Our target is a DUF2642 domain-containing protein from Runella.

Target sequence: MGKRLIRVFQAQLSARTSELLNREINVVLKSDQTFFGRCLKIENQLLFLEDQRMHLHTLAFTQIDTVVYDQSATF

Starting nanobody, numbered sequentially rather than by an antibody scheme: EVQLVESGGGVVQPGGSLRLSCAASGSTFSIDAMYWYRQAAGIERELIATIYSDGSTVYVDSVKGRFTISRDNSENTMYLQMNSLRAEDTGLYYCAAISYRRGRLNDYWGQGTLVTVSS

Predicted starting complex, target first:
């Protein structure tokens, strides 16, 4: 089974919080900068991301373009 | 562990200016970012400005060019300079801070300071 990439656009973040929580995601900013990490929390128009070095990034919705993650196939 | 106290709210005419302050005390060295939120009656709280520990800032479009967030690390105080105020800027303004230490994410909130823009 190949990778399945799911894209969540900035306007959808509040409605799709549950699918992102505690998942490894890529956050693409409007500036084209990208962050990879585990989504710890989405609240109050902020996305909280823990990177591979265990550092926290707090990313405001207004700077986010898209969130992308790899969904495993389910049976 | 961290206490936040806002000040500087008040009544101002359209086109006027106010400067809000957020004084932080307690275990402030672990704060990664600080924020200004506002809440108008009947509306969900809105994040309007962010300042990170490296001094970089983010604003929502509705306040860009009118509001400036800043901080004074020597006094553990964050500011929001609000210029060209409009009636729609009326609301309760909160400061918030986020810390992440030992795998724990903590958020801290002030009680808010009221800004009324009215002629």
């Amino acid at each position: 089974m190949g990778k399945r990439l799911i894209r969540v656009f900035q306007a959808q973040l509040s409605a799709r919080t549950s699918e992102l929580l505690n998942r490894e995601i890529n956050v693409v900013l409007k500036s084209d900068q990208t962050f990879f990490g585990r989504c710890l929390k989405i609240e109050n128009q902020l996305l909280f991301l823990e990177d591979q070095r265990m550092h926290l990034h707090t990313l405001a919705f207004t700077q986010i373009d898209t969130v992308v993650y790899d969904q495993s196939a389910t049976f | 562990e961290v206490q936040l106290v806002e000040s500087g709210g008040g009544v101002v005419q359209p086109g006027g200016s106010l400067r809000l302050s957020c004084a932080a005390s307690g275990s402030t060295f672990s704060i990664d970012a600080m924020y200004w939120y506002r809440q108008a009656a009947g509306i969900e709280r809105e994040l309007i400005a962010t300042i990170y520990s490296d001094g970089s800032t983010v604003y929502v479009d509705s306040v860009k060019g009118r509001f400036t967030i800043s901080r004074d690390n020597s006094e553990n105080t964050m500011y929001l300079q609000m210029n060209s105020l409009r009636a729609e800027d009326t609301g309760l303004y909160y400061c918030a801070a986020i810390s992440y230490r030992r795998g724990r994410l903590n958020d801290y909130w002030g009680q808010g300071t009221l800004v009324t823009v009215s002629s």

All the structures and changes in binding that follow are computed predictions, and none has been measured.

## Mutant 1: V58S/R102G

We begin with V58S/R102G, which scores far below the starting design. The binder's V58, in CDR2, originally rests against target Q63, while R102, in CDR3, has no lasting contact. The mutant cannot be placed reliably on the target. Losing the valine's packing is a plausible cause, but this pair alone cannot separate the two substitutions.

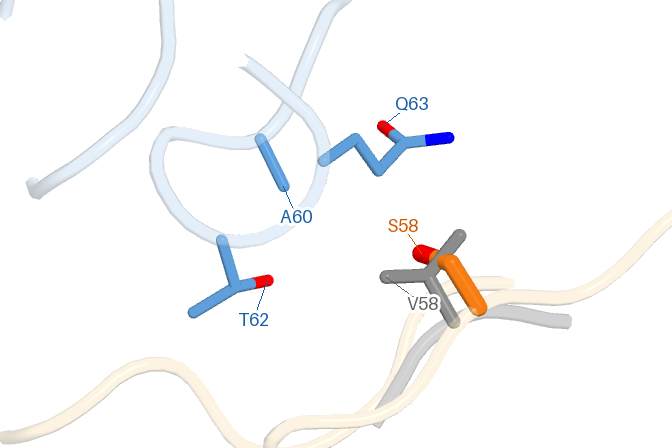
V58S near target A60, T62 and Q63, with the old side chain in gray, the new one in orange and target residues in blue. These views use one predicted model apiece and draw its polar contacts as dashes; a bond that most other predictions lack is treated as absent in the text.

## Mutant 2: Y52I/L105F

Y52I/L105F is a better predicted binder and becomes the best design so far. In CDR2, Y52 hydrogen-bonds to target Q63 and the backbone of T58; isoleucine instead packs against target L46 and T58. In CDR3, F105 keeps the leucine's contacts with target K41, F48 and L56 and also reaches L40, as might suit a broad ring on a largely nonpolar patch.

The binder shifts too, bringing its D32 against target L56 and breaking the hydrogen bond from its Y35 to target T58. We cannot credit either substitution alone, and both go forward.

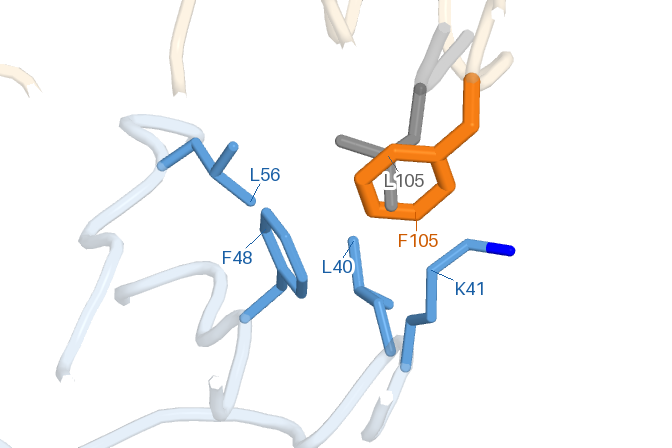
L105F beside target L40, K41, F48 and L56.

## Mutant 3: Y35Q

Next comes Y35Q, in CDR1, and it is predicted to be very harmful. The tyrosine lies against target N44 and L46, whereas glutamine leaves us without a dependable model of the complex. A flexible, polar side chain may be a poor replacement for the ring beside that leucine.

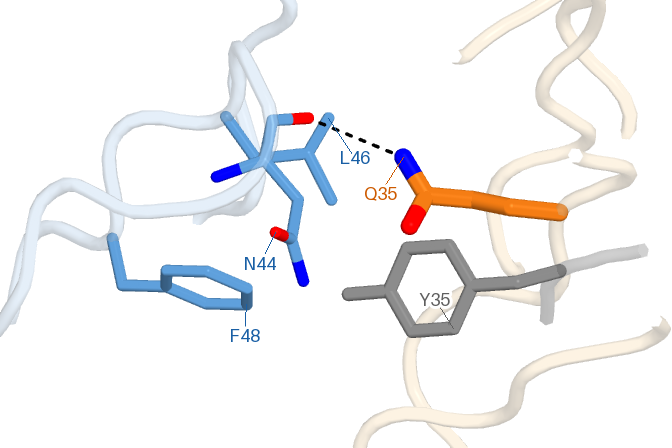
Y35Q with target N44, L46 and F48.

## Mutant 4: Y35M

With Y35M, the modelled interaction gets much weaker. Methionine only grazes target N44 and gives up the packing on L46, and the binder's I98 loses contact with target K41. Being nonpolar is apparently not enough to replace the tyrosine in this setting.

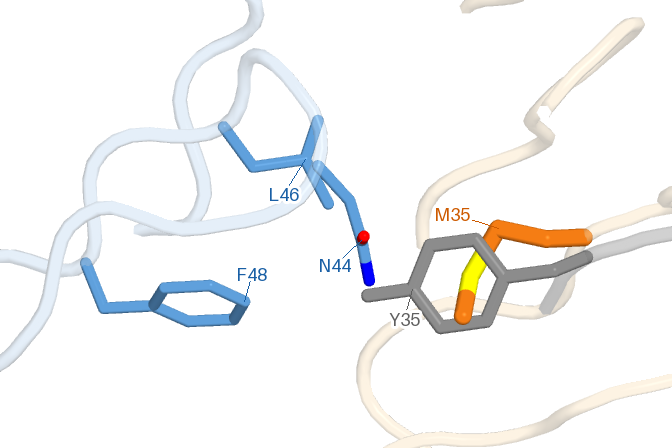
Y35M with target N44, L46 and F48.

## Mutant 5: I52F/Y100R

I52F/Y100R scores far below the best design so far. Before the change, I52 sits on target L46 and T58, and Y100, in CDR3, covers target L40 and L56 while hydrogen-bonding to E50. Arginine could in principle pair with that glutamate, but no convincing bound arrangement emerges. The extra bulk at 52, the missing ring at 100, or both may be responsible.

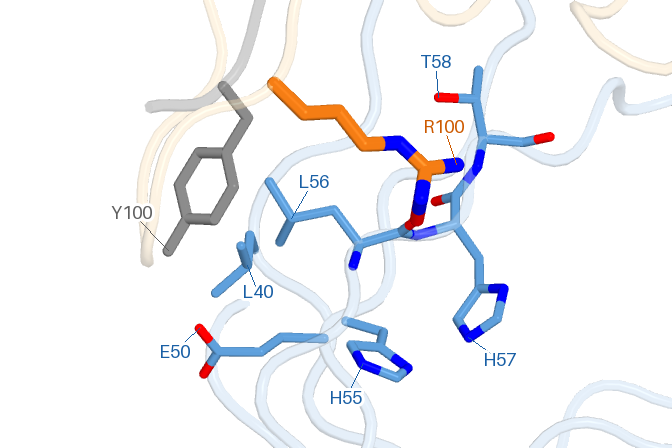
Y100R amid target residues including L40, E50 and L56.

## Mutant 6: I52L/F105V

Now take I52L/F105V, a much poorer predicted binder. Leucine reshapes the side chain facing target L46 and T58, and valine replaces the ring that spans target L40, K41, F48 and L56. The mutant's placement is too uncertain for us to read its contacts, though valine is probably too short to cover that patch.

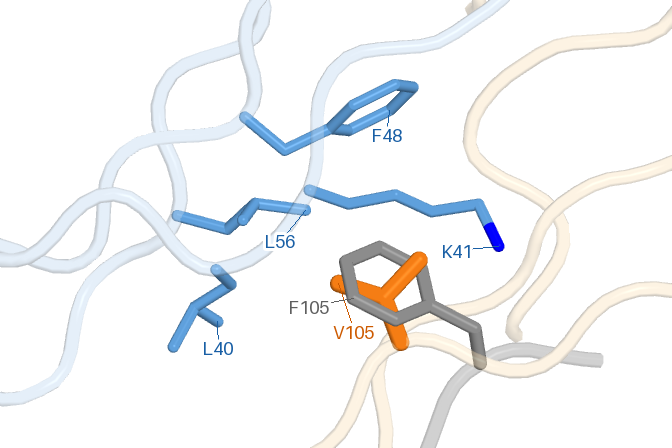
F105V facing target L40, K41, F48 and L56.

## Mutant 7: S56N/F105P

The pair S56N/F105P is predicted to be strongly harmful. It replaces a CDR2 serine that hydrogen-bonds to target Q63, along with the ring that lies on the patch around target F48. No trustworthy pose results. Proline offers less surface and may also bend CDR3, but we cannot tell its effect from the asparagine's.

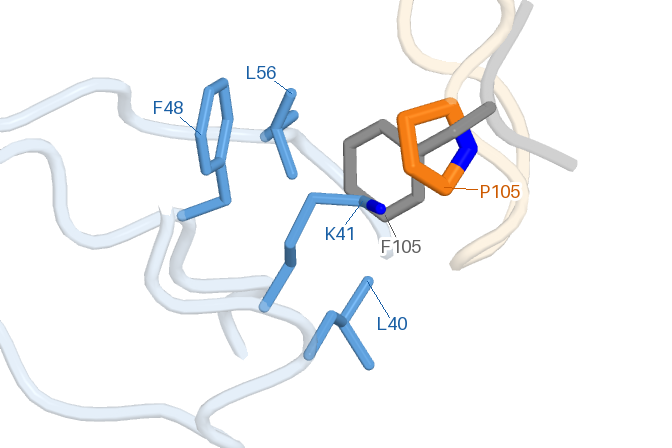
F105P, laid onto the earlier design's pose, beside target L40, K41, F48 and L56.

## Mutant 8: Y35K/F105V

Y35K/F105V makes the modelled interaction far weaker. The binder loses the rings that meet target N44 and L46 on one side and the F48 patch on the other, and its position becomes uncertain. A charge beside target L46 could be costly, and valine may again leave the patch poorly covered.

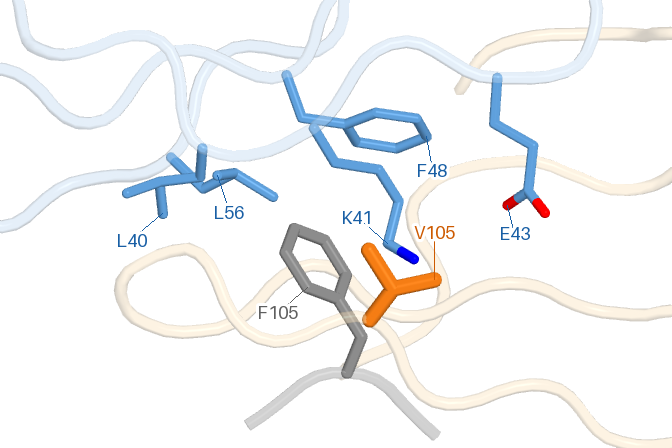
F105V, overlaid on the earlier design's pose, with target L40, K41, E43, F48 and L56.

## Mutant 9: A33T/Y35P

A33T/Y35P, both in CDR1, scores above the best design so far, and we carry both forward. Where A33 only brushes target L46, threonine packs against target T58 and hydrogen-bonds to it. Proline gives up the tyrosine's packing and scarcely reaches target L46.

The binder settles differently. Its framework Y37 now packs on target N44 and bonds to that residue's backbone instead of its side chain, and its R45 backbone bonds to target Q45. Binder L47 and T50 let go of target N44 and L46, respectively. So a ring at 35 is dispensable here, perhaps because the threonine and the shift compensate, although neither substitution is tested alone.

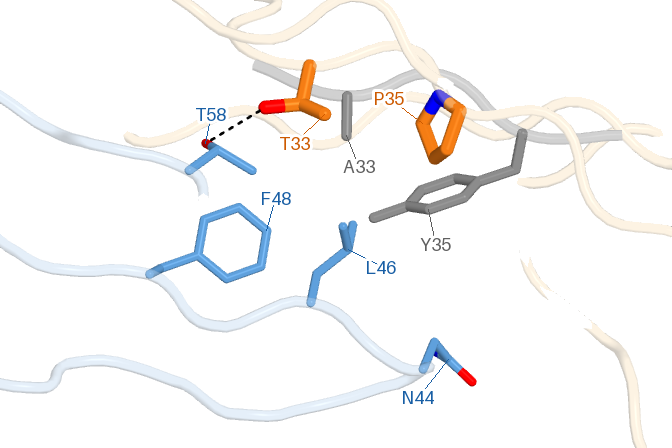
A33T and Y35P with target N44, L46, F48 and T58.

## Mutant 10: I52V/Y59H

I52V/Y59H is predicted to be harmless but brings no gain, so it is not kept. Valine packs against target T58 as isoleucine does, and binder position 59, in CDR2, only skims target T62 with either side chain. A smaller branched residue seems sufficient at 52.

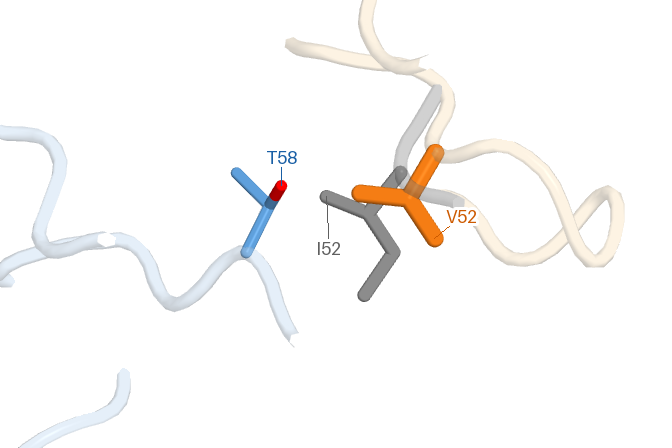
I52V next to target T58.

## Mutant 11: I52Y/F105Y

With I52Y/F105Y we get a poorer predicted binder. Y52 keeps the packing on target T58 and recovers its hydrogen bonds to that residue's backbone and to Q63, while Y105 touches the same residues as phenylalanine. However, binder D32 comes away from target L56, and Y100 from target L40. Added hydrogen bonds evidently do not guarantee a better prediction.

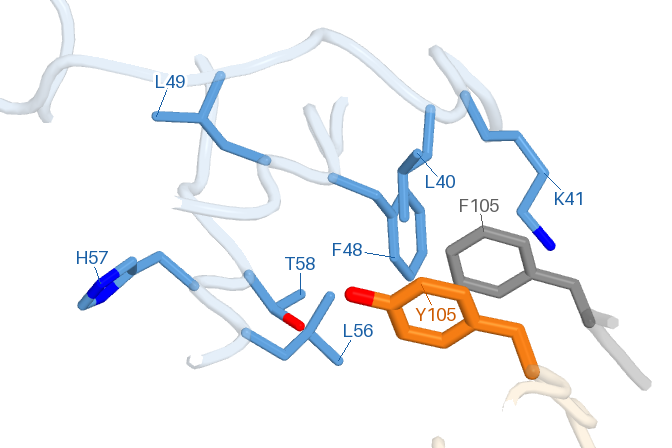
F105Y among target residues including L40, K41, F48 and L56.

## Mutant 12: I98W/F105L

I98W/F105L, within CDR3, scores far below the best design so far. Both original residues lean on target F48, and the mutant has no well-defined position on the target. Tryptophan may crowd that spot while leucine covers less of it. Since the starting design does dock with L105, the leucine alone may not explain the result.

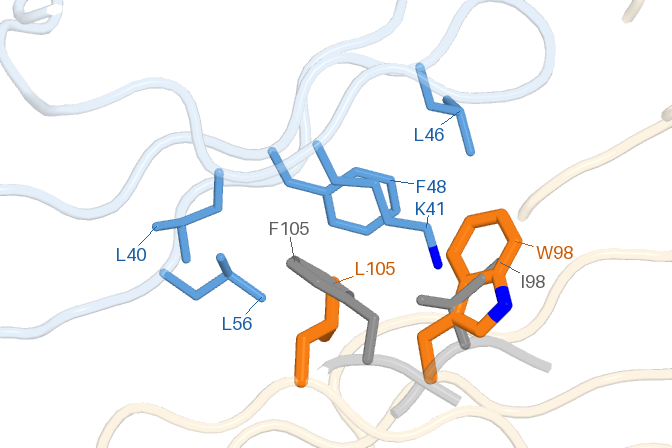
I98W and F105L around target L40, K41, L46, F48 and L56.

## Mutant 13: F105Y

On its own, F105Y is predicted to be harmful. The ring stays on target K41 and F48 but leaves L40 and L56, meeting E43 and hydrogen-bonding to N44 instead. Elsewhere, the binder's Y100 loses its bond to target E50, and its D32 and T33 lose packing. We can infer that the added hydroxyl suits the nonpolar patch poorly, here drawing the ring toward polar partners.

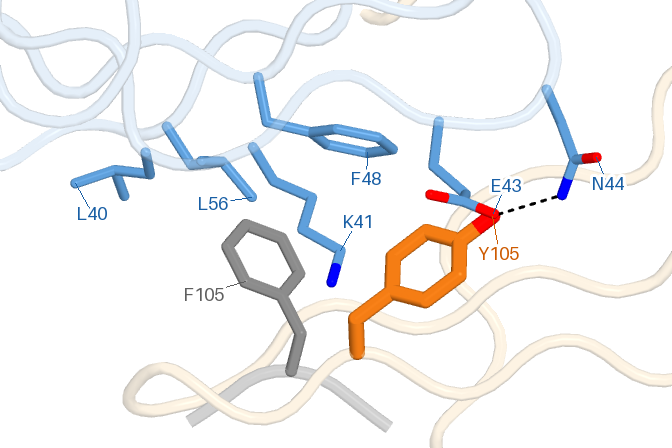
F105Y with target L40, K41, E43, N44, F48 and L56.

## Mutant 14: S53D

S53D, in CDR2, leaves the modelled interaction about the same and is not carried forward. Serine makes no consistent contact, and aspartate comes only just within reach of target L56, H57 and T58. This position seems too peripheral for the new charge to matter much.

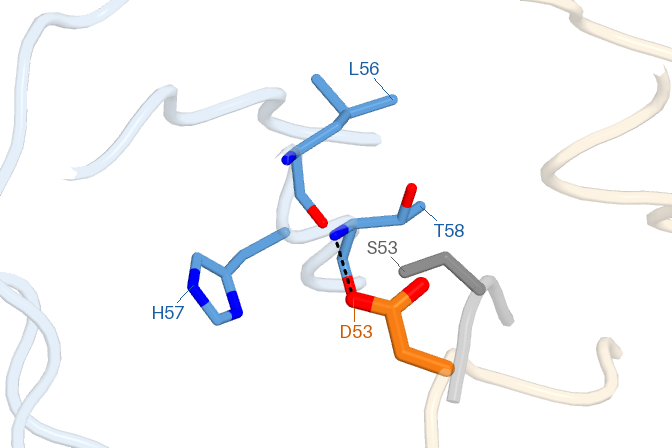
S53D near target L56, H57 and T58.

## Mutant 15: T28I

T28I, in CDR1, is predicted to be helpful and joins the best design so far. Neither threonine nor isoleucine holds a steady contact with the target, so the contacts do not explain this gain.

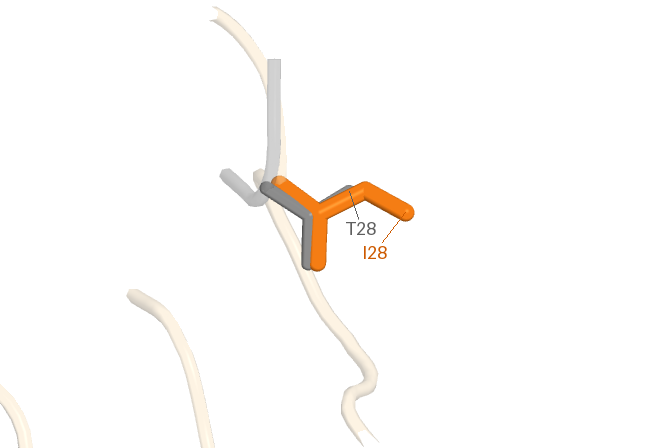
T28I, with no target residue close enough to be drawn.

## Mutant 16: R102G

R102G alone scores about level with the best design so far, and the arginine stays. Neither residue engages the target in any sustained way. This points toward V58S as the trouble in our first mutant, although the surrounding design has since changed.

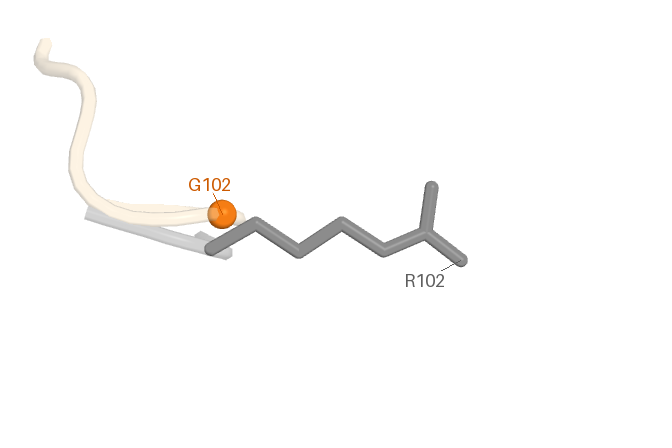
R102G, with no target residue near enough to show.

## Mutant 17: I52L/Y100R

The modelled interaction gets weaker with I52L/Y100R. Leucine still packs against target T58. Arginine forms a salt bridge with target E50 but gives up the tyrosine's packing on L40 and L56. Binder D32 also trades target L56 for a hydrogen bond to T58, and binder T33 leaves target F48. The charge pair may not repay the lost packing, though the leucine could share the blame.

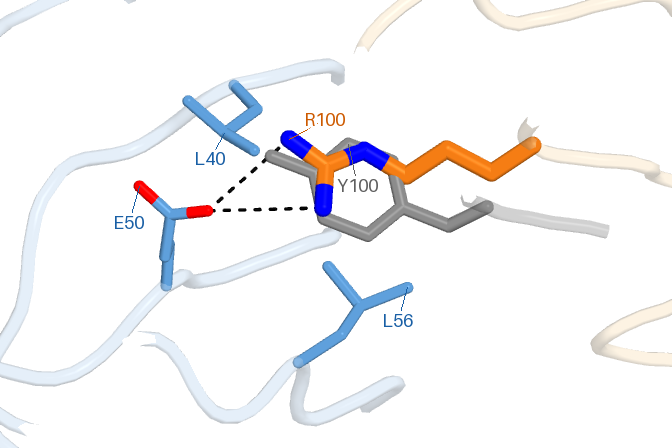
Y100R beside target L40, E50 and L56.

## Mutant 18: N106Y

N106Y is predicted to be neutral, and we leave it behind. Although this CDR3 position directly follows F105, neither asparagine nor tyrosine finds a stable partner on the target. An extra ring seems to offer little without a surface to rest on.

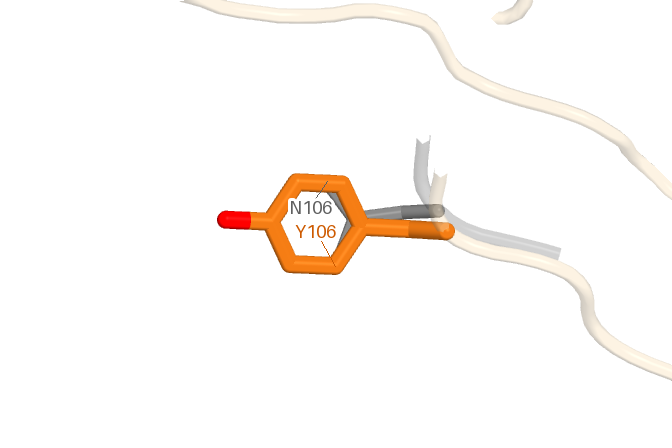
N106Y, with no target residue within drawing distance.

## Mutant 19: Y59R/F105Y

Y59R/F105Y is a far poorer predicted binder. Arginine, like the tyrosine it replaces, hardly meets target T62. Y105 again leaves target L40 and L56 for E43 and N44, while the binder loses the Y100 bond to target E50 and the T33 packing on target F48 and T58. This resembles F105Y alone, and the contacts at 59 do not explain the larger drop.

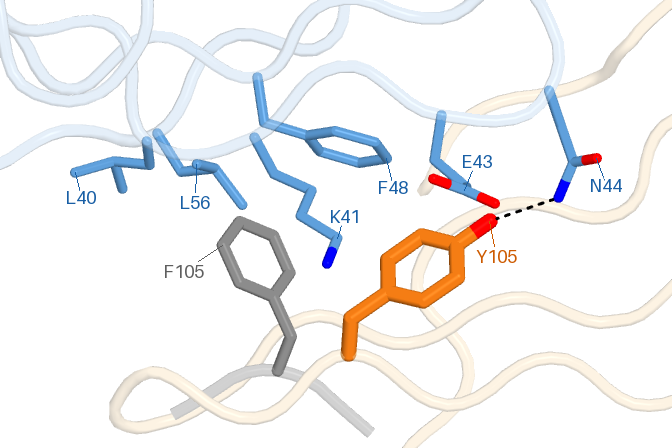
F105Y alongside target L40, K41, E43, N44, F48 and L56.

## What this target wants

The best design overall carries T28I/A33T/Y35P/Y52I/L105F. It is a far better predicted binder than the start, and its interface is modelled with confidence.

Final sequence: EVQLVESGGGVVQPGGSLRLSCAASGSIFSIDTMPWYRQAAGIERELIATIISDGSTVYVDSVKGRFTISRDNSENTMYLQMNSLRAEDTGLYYCAAISYRRGRFNDYWGQGTLVTVSS

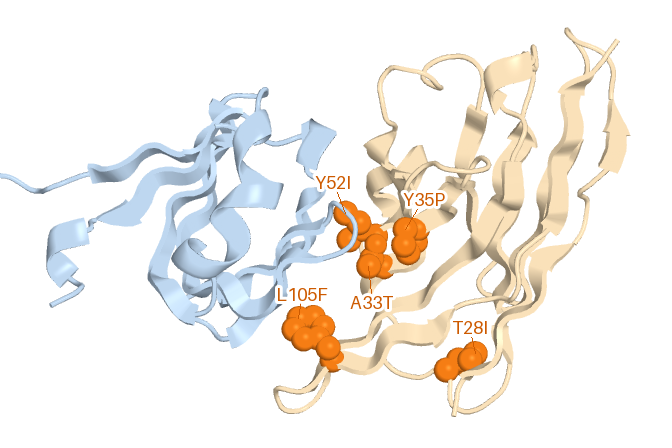
The whole final complex, with the target in pale blue, the binder in pale orange and the side chains that differ from the start as orange spheres.

The predictions favor nonpolar cover over the target's strands. In CDR3, that means phenylalanine at 105 across target L40, K41, F48 and L56, isoleucine at 98 against target F48, and tyrosine at 100, which both packs on the leucines and bonds to target E50. Binder D107 adds a salt bridge to target K41, though it sits near the like charge of E43.

Around target T58, they favor compact, branched side chains: isoleucine or valine at binder position 52, and threonine at 33, together with proline at 35. Binder D32 rests on target L56, and binder V58 and V60 meet the target's helical Q63 and T62. Framework residues hold the target's loop, with Y37 and W109 on N44 and the backbones of R45 and L47 bonding to Q45. Isoleucine at 28 is favored for no visible structural reason.

As for what to avoid in the binder, the predictions argue directly against tyrosine at 105, and against glutamine or methionine as lone replacements for Y35. With less certainty, because they come only in pairs, they also disfavor smaller residues at 105, tryptophan at 98, arginine at 100, rings or leucine at 52, lysine at 35 and serine at 58. Above all, they favor keeping the target's nonpolar patch covered over trading that cover for a hydrogen bond or a salt bridge.